Reshaping a nanobody against a RidA family protein

The target is a RidA family protein from Chloroflexota: MAITLINPPALARPSGFSHGILVTGGRLLFLSGQTASNAEGRIVAPGDLVAQYEQVLRNLQAVVESAGGTMQDIVKMTIFVSNRDDYHAHLKQLGKVHRSFFGIYYPATALFEISRFFQDEALIEIEGLAVIGSDE

The starting binder is a 116-residue nanobody: EVKLVESGGGLVQPGGSLRLSCAASGSISSRYILGWYRQTPGKQRDLVADINVYGMTYYGDSVKGRFTISRDNTKNTVYLQMNSLKPEDTAVYYCYGWLNPDVKYWGQGTQVTVSS

Structure prediction before any mutation:
Amino acid sequence: MAITLINPPALARPSGFSHGILVTGGRLLFLSGQTASNAEGRIVAPGDLVAQYEQVLRNLQAVVESAGGTMQDIVKMTIFVSNRDDYHAHLKQLGKVHRSFFGIYYPATALFEISRFFQDEALIEIEGLAVIGSDE
Amino acid sequence: EVKLVESGGGLVQPGGSLRLSCAASGSISSRYILGWYRQTPGKQRDLVADINVYGMTYYGDSVKGRFTISRDNTKNTVYLQMNSLKPEDTAVYYCYGWLNPDVKYWGQGTQVTVSS
């Protein structure tokens, strides 16, 4: 499996994402949207976006590791937030959390503010796509 | 049991070069993010450089343009080429490997001294 970042010089230099990710080979893992649910299905840390972001990433980690991958294998994410201004106000802290799971790597990412989540306490939800190596 | 073993440290004059190596033994995956931290006495360890599974690299501001990190996944080895060394680069350099927030390993450290 090979992964190539596609960042054309004709586009603005990306910050916090990759313009495109080209994958050759591997197995597709479709990642359902994750909120900050714990094992009992309850949203942790109501009102705390940064803590919820960390829990969402831990939930995604659990799914990709169960498929034999790592967080580095996530190639696409769509991030939904309840309050874009809250996200912007916490970019530093969110960046620290991101780095602890992905290092310097950013999947191809879109971010949107939405009206409401399925659960009232959710502040963030992330869905995505991973490609797991087939060299077993 | 994963072990990270650094080599290549030593004494060098300002403007000189050194190449550090870190060999991983045990079952370290090519998927680990590998890198180097450095520590001067009385200070916290600072990230010098790291490199992920796809070859993407990060450099601390004080070393950007002077240091180059690379990895050889067939040997489970990471290298740090240090050029244009300055007295402020004097530190113990630690190899560091991690997979996720819960799986992290440190080497024993190798001394780099830049002195005239």

All structures and outcomes here are model predictions, not experimental findings. Residues are numbered sequentially along each chain, not by an antibody scheme.

In the starting design, CDR1 lies against the target's Thr70, Gln72 and Asp73. CDR2 shares the last two and reaches the target's strand residues Ile3 and Leu5 and loop residues Ile104 and Tyr105. CDR3 covers the target's Ser100 to Gly103 and the helical residues Arg58, Gln61 and Glu65. Each variant is built on and compared with the incumbent, the best design so far.

Variant 1. Q: The binder's Ile33 in CDR1 rests on target Gln72, while its Val53 in CDR2 has no lasting contact. Are I33Q and V53R bad news for binding? A: No, the prediction is good news, and both changes enter the incumbent. Gln33 lies against target Gly103 and Ile104, hydrogen bonding to the latter's backbone, and Arg53 forms a salt bridge with target Asp73. CDR2 also shifts its contacts: Asp50 and Asn52 meet target Ile104 and Tyr54 meets target Tyr105, while some earlier contacts with target Gln72 and Asp73 disappear. The new polar pairings probably help, though neither change can be credited alone.

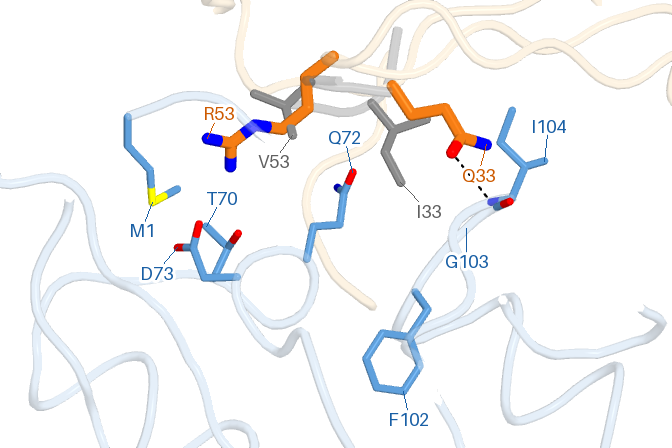
I33Q and V53R near target Gln72, Asp73, Gly103 and Ile104, with old side chains gray, new ones orange and target residues blue. The close-ups each come from a single predicted structure, whose polar contacts are dashed; a bond that most other predictions lack is treated as absent in the text.

Variant 2. Q: The binder's Asn100 in CDR3 hydrogen bonds to target Glu65. If I introduce N100D, what happens to binding? A: Predicted binding decreases, so the incumbent stays. Asp100 puts a negative charge beside the target's glutamate, likely exchanging a hydrogen bond for repulsion.

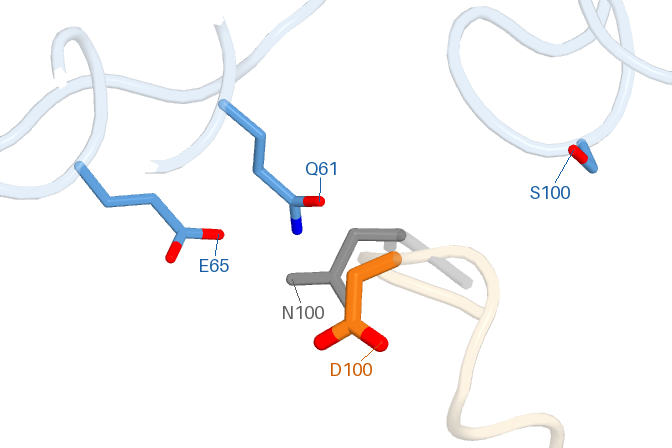
N100D with target Gln61, Glu65 and Ser100.

Variant 3. Q: In CDR2, the binder's Asn52 touches target Ile104, and its Tyr54 lies against target Ile3 and Tyr105 while hydrogen bonding to the backbone of target Gln72. What do N52T and Y54F do to the strength of the complex? A: They are predicted to weaken it greatly and are dropped. The variant cannot be placed reliably, so its contacts offer no explanation. Phenylalanine lacks tyrosine's hydroxyl and threonine branches near the backbone, and either difference could matter.

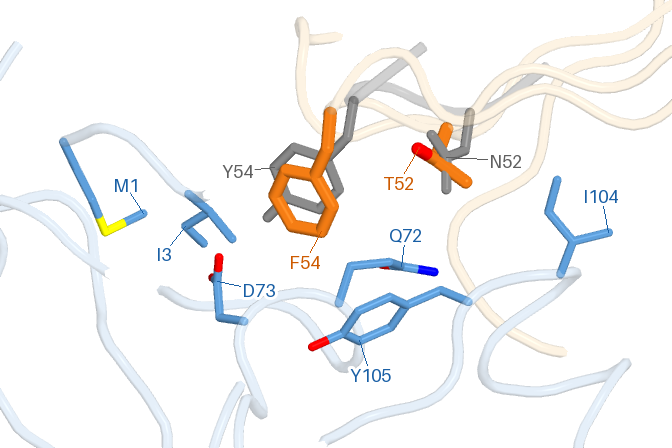
N52T and Y54F with target Ile3, Gln72, Ile104 and Tyr105.

Variant 4. Q: The binder's Asn52 touches target Ile104, and its Trp98 in CDR3 spreads over target Gln72 and Ser100 to Gly103. Is N52I with W98Y harmful or helpful to the complex? A: Very harmful in the prediction, and neither is kept. No dependable binding arrangement emerges. Both replacements of Asn52 are branched near the backbone and may fit poorly, but each comes with a second change that could be responsible.

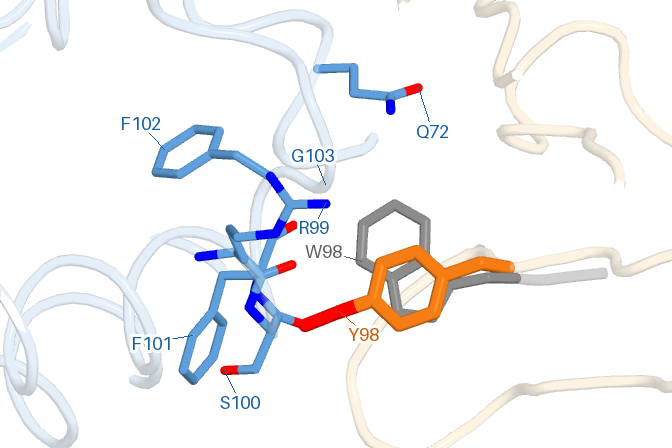
W98Y with target Gln72 and Arg99 to Gly103.

Variant 5. Q: The binder's Arg31 in CDR1 forms a salt bridge with target Asp73, and its Asn100 hydrogen bonds to target Glu65. What is the predicted binding consequence of R31L with N100M? A: Decline. The drop is large, and the incumbent stands. The binder's position becomes uncertain. Plausibly, two hydrophobic side chains serve the target's acidic residues poorly.

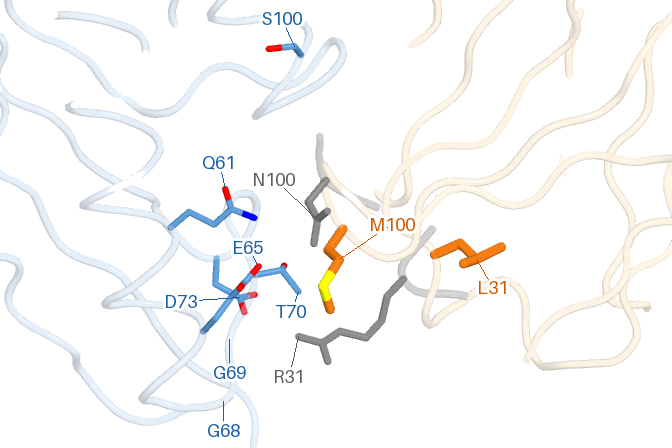
R31L and N100M with target Glu65, Thr70 and Asp73.

Variant 6. Q: With the binder's Arg31 still paired to target Asp73 and its Asn100 to target Glu65, are R31L and N100Q bad news for binding? A: Yes, very bad news as modelled, and both are discarded. Again there is no trustworthy placement. Keeping an amide at binder position 100 brings no rescue, which casts suspicion on the shared R31L, although glutamine and methionine might both be too long.

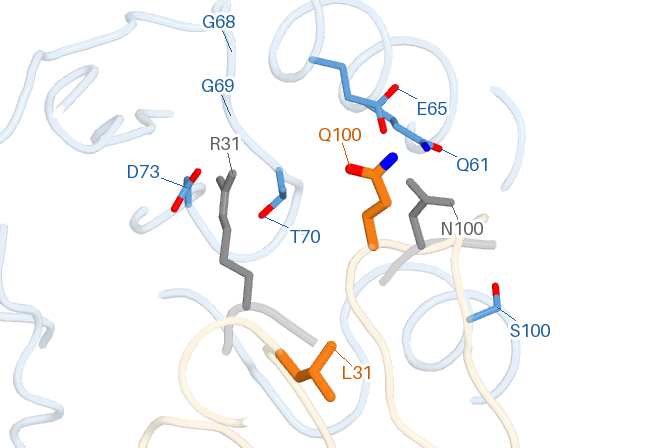
R31L and N100Q with target Gln61, Glu65, Thr70 and Asp73.

Variant 7. Q: The binder's Trp98 covers target Gln72 and Ser100 to Gly103. If I introduce W98F alone, what happens to binding? A: Predicted binding increases, and the incumbent takes Phe98. The smaller ring sits on target Ser100 and Gly103, and the binder's neighboring Leu99 regains contact with target Thr70. A compact, nonpolar ring may let CDR3 settle better. The earlier tyrosine differs only by a hydroxyl, but its effect cannot be separated from that of N52I.

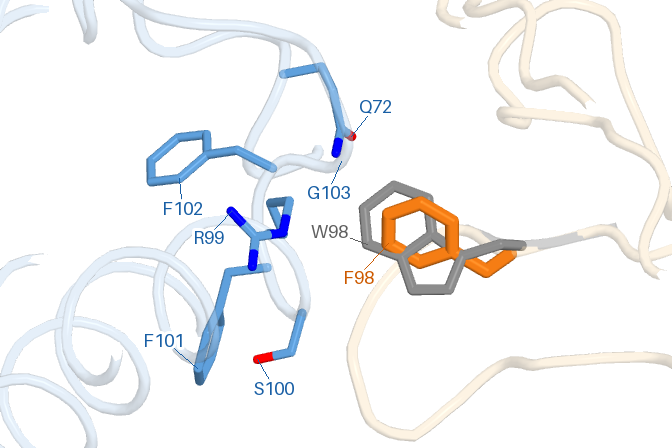
W98F with target Gln72 and Arg99 to Gly103.

Variant 8. Q: The binder's Met56 in CDR2 lies against target Leu5 and Ile104, and its Asp102 in CDR3 forms a salt bridge with target Arg58. What do M56H and D102E do to the strength of the complex? A: They weaken it sharply in the model and are not adopted. His56 hydrogen bonds to the backbone of target Ile104 but leaves target Leu5. Glu102 keeps the salt bridge and adds a hydrogen bond to target Gln61. The new bonds do not explain the decline, for which the lost Leu5 contact or the longer acid may be responsible.

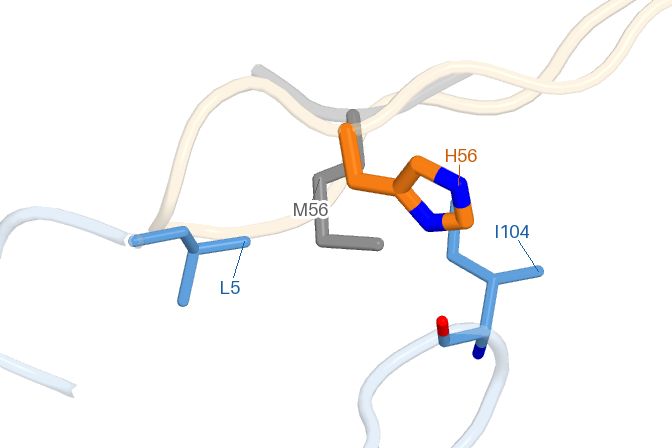
M56H with target Leu5 and Ile104.

Variant 9. Q: In the incumbent, the binder's Arg31 forms salt bridges with target Asp73 and Glu136, and its Arg53 also pairs with Asp73. Is R31N with R53G harmful or helpful to the complex? A: Strongly harmful, by the prediction, so both arginines stay. Asn31 touches and hydrogen bonds to target Thr70, while Gly53 makes no consistent contact. Removing both positive charges from this acidic patch probably costs more than a neutral hydrogen bond returns.

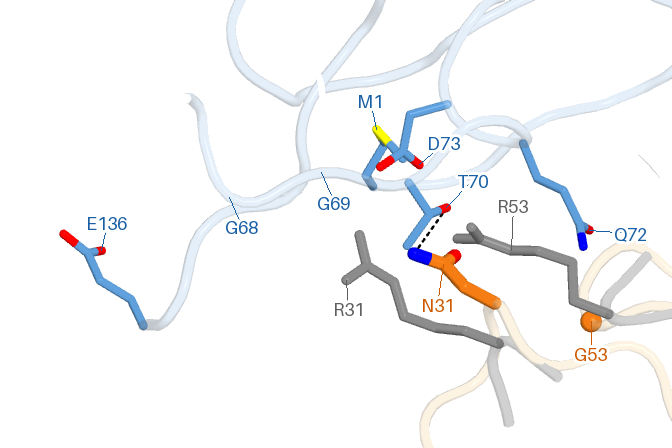
R31N and R53G with target Thr70, Asp73 and Glu136.

Variant 10. Q: The binder's Gln33 lies on target Gly103 and Ile104, bonding to the latter's backbone, and its Asp50 in CDR2 also touches Ile104. What is the predicted binding consequence of Q33N with D50K? A: Decline. It is a steep one, and the incumbent is unchanged. With no credible placement, reasons are guesses: asparagine may be too short to reach the backbone, and lysine reverses a charge while adding length.

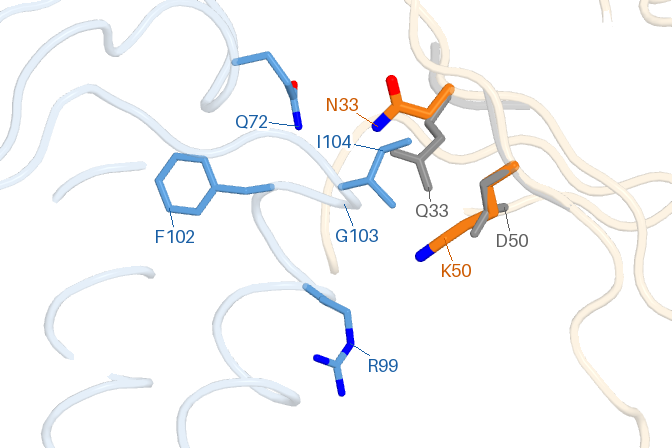
Q33N and D50K laid onto the earlier design's pose, with target Phe102, Gly103 and Ile104.

Variant 11. Q: The binder's Pro101 in CDR3 rests on target Ser100 and Phe101. Is P101E bad news for binding? A: Yes, a large loss is predicted, and proline stays. Glu101 still touches target Phe101 and forms a salt bridge with target Arg58, but it also comes close to target Glu54. Elsewhere, the binder's Phe98 gains contact with target Phe102, and its Asp102 bonds to target Gln61. Charge repulsion and the loss of proline's rigidity probably outweigh these gains.

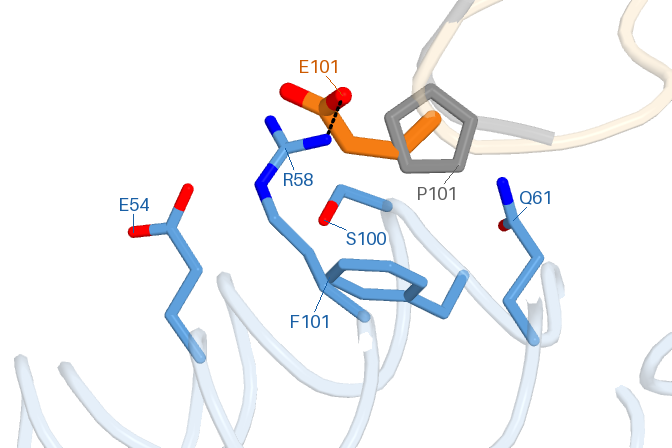
P101E with target Glu54, Arg58 and Phe101.

Variant 12. Q: The binder's Asp102 pairs with target Arg58. If I introduce D102F, what happens to binding? A: Predicted binding decreases greatly, so aspartate is retained. The model finds no convincing arrangement. Phenylalanine cannot form the salt bridge and is much bulkier. Since the glutamate variant also fared badly, albeit with a second change, size may matter along with charge.

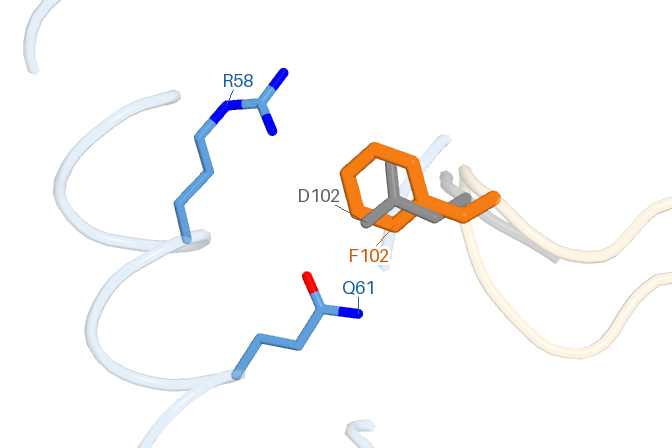
D102F with target Arg58 and Gln61.

Variant 13. Q: The binder's Arg53 pairs with target Asp73, and its Met56 touches target Leu5 and Ile104. What do R53S and M56Q do to the strength of the complex? A: They are predicted to weaken it, and the incumbent holds. Ser53 has no stable partner. Gln56 keeps target Leu5 but not Ile104, and the binder's Tyr54 now reaches Leu5 too. The missing salt bridge is a likely cause, though the changes are tested together.

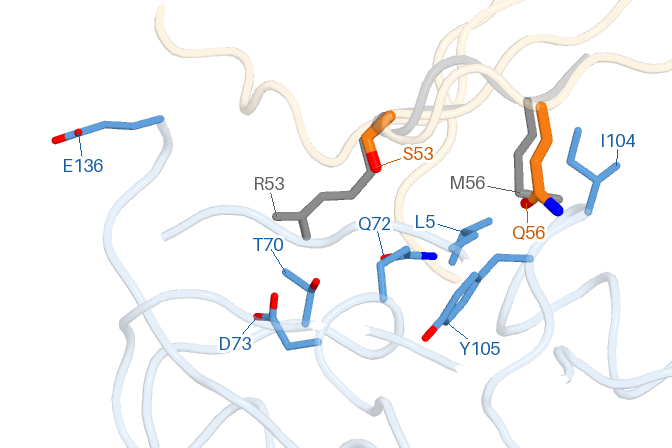
R53S and M56Q with target Leu5, Asp73 and Ile104.

Variant 14. Q: The binder's Tyr54 contacts target Ile3, Tyr105 and the Gln72 backbone, beside its Met56 on target Leu5 and Ile104. Is Y54D with M56I harmful or helpful to the complex? A: Very harmful as computed, and both are rejected. The binder has no well-defined position. Aspartate puts a charge where a ring covered a largely hydrophobic surface, and branched isoleucine may fit less well than a flexible chain.

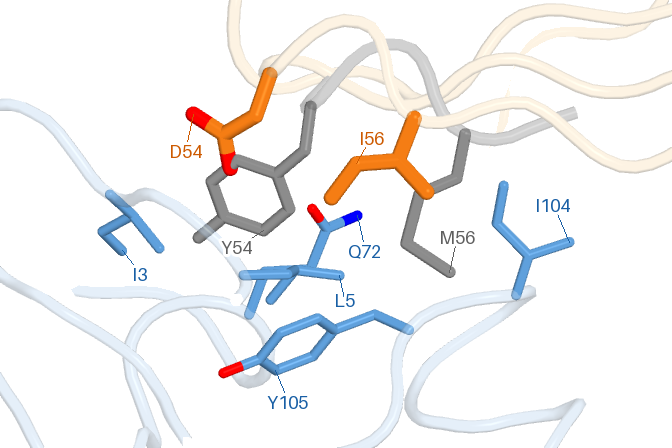
Y54D and M56I with target Ile3, Leu5, Ile104 and Tyr105.

Variant 15. Q: The binder's Met56 lies on target Leu5 and Ile104, while its Asn100 touches target Gln61 and hydrogen bonds to target Glu65. What is the predicted binding consequence of M56Q with N100S? A: Improvement. Both changes join the incumbent. Gln56 rests on target Leu5, and the binder's Ser100 only grazes target Gln61, Glu65 and Ser100. The binder's Tyr54 gains target Leu5, its Phe98 gains target Phe102, and its Asp102 bonds to target Gln61. A small, neutral residue at binder position 100 may let CDR3 seat more closely, though neither change is isolated. M56Q appears here and in variant 13, which points to R53S as the liability there.

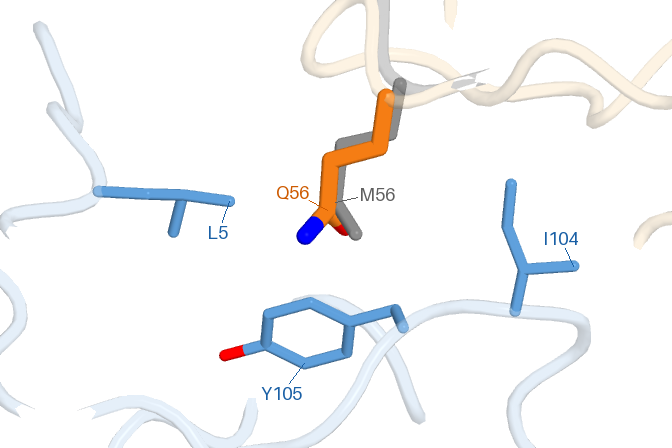
M56Q with target Leu5, Ile104 and Tyr105.

The best design overall is variant 15, carrying I33Q, V53R, M56Q, W98F and N100S. It is predicted to bind far better than the start, with a confidently modelled interface.

Its sequence is: EVKLVESGGGLVQPGGSLRLSCAASGSISSRYQLGWYRQTPGKQRDLVADINRYGQTYYGDSVKGRFTISRDNTKNTVYLQMNSLKPEDTAVYYCYGFLSPDVKYWGQGTQVTVSS

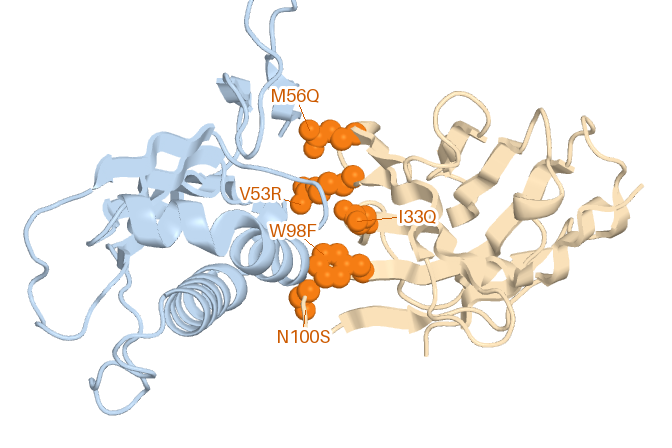
The whole final complex, with the target pale blue, the binder pale orange and side chains that differ from the start as orange spheres.

What does this target want from a binder? Around its Ile104, the predictions favor a glutamine at binder position 33 to reach the backbone, with the binder's Asp50, Asn52 and Tyr58 alongside. Over target Ile3, Leu5 and Tyr105, they favor tyrosine at binder position 54, which also bonds to the target's Gln72 backbone, and a flexible, unbranched side chain such as glutamine at 56. Target Asp73 calls for positive charge, supplied by binder Arg53. The binder's Arg31 also seems worth keeping: it is not among the final contacts, but every variant replacing it fares much worse. Many of these preferences rest on paired changes.

In CDR3, the predictions favor Phe98 and Pro101 against the target's Ser100 to Gly103 stretch, Leu99 on target Thr70, a small neutral residue at binder position 100, and a short acid, Asp102, facing target Arg58 and Gln61. They disfavor acids at binder positions 100 and 101, near target Glu65 and Glu54, a bulky nonpolar ring opposite target Arg58, and removing positive charge near target Asp73.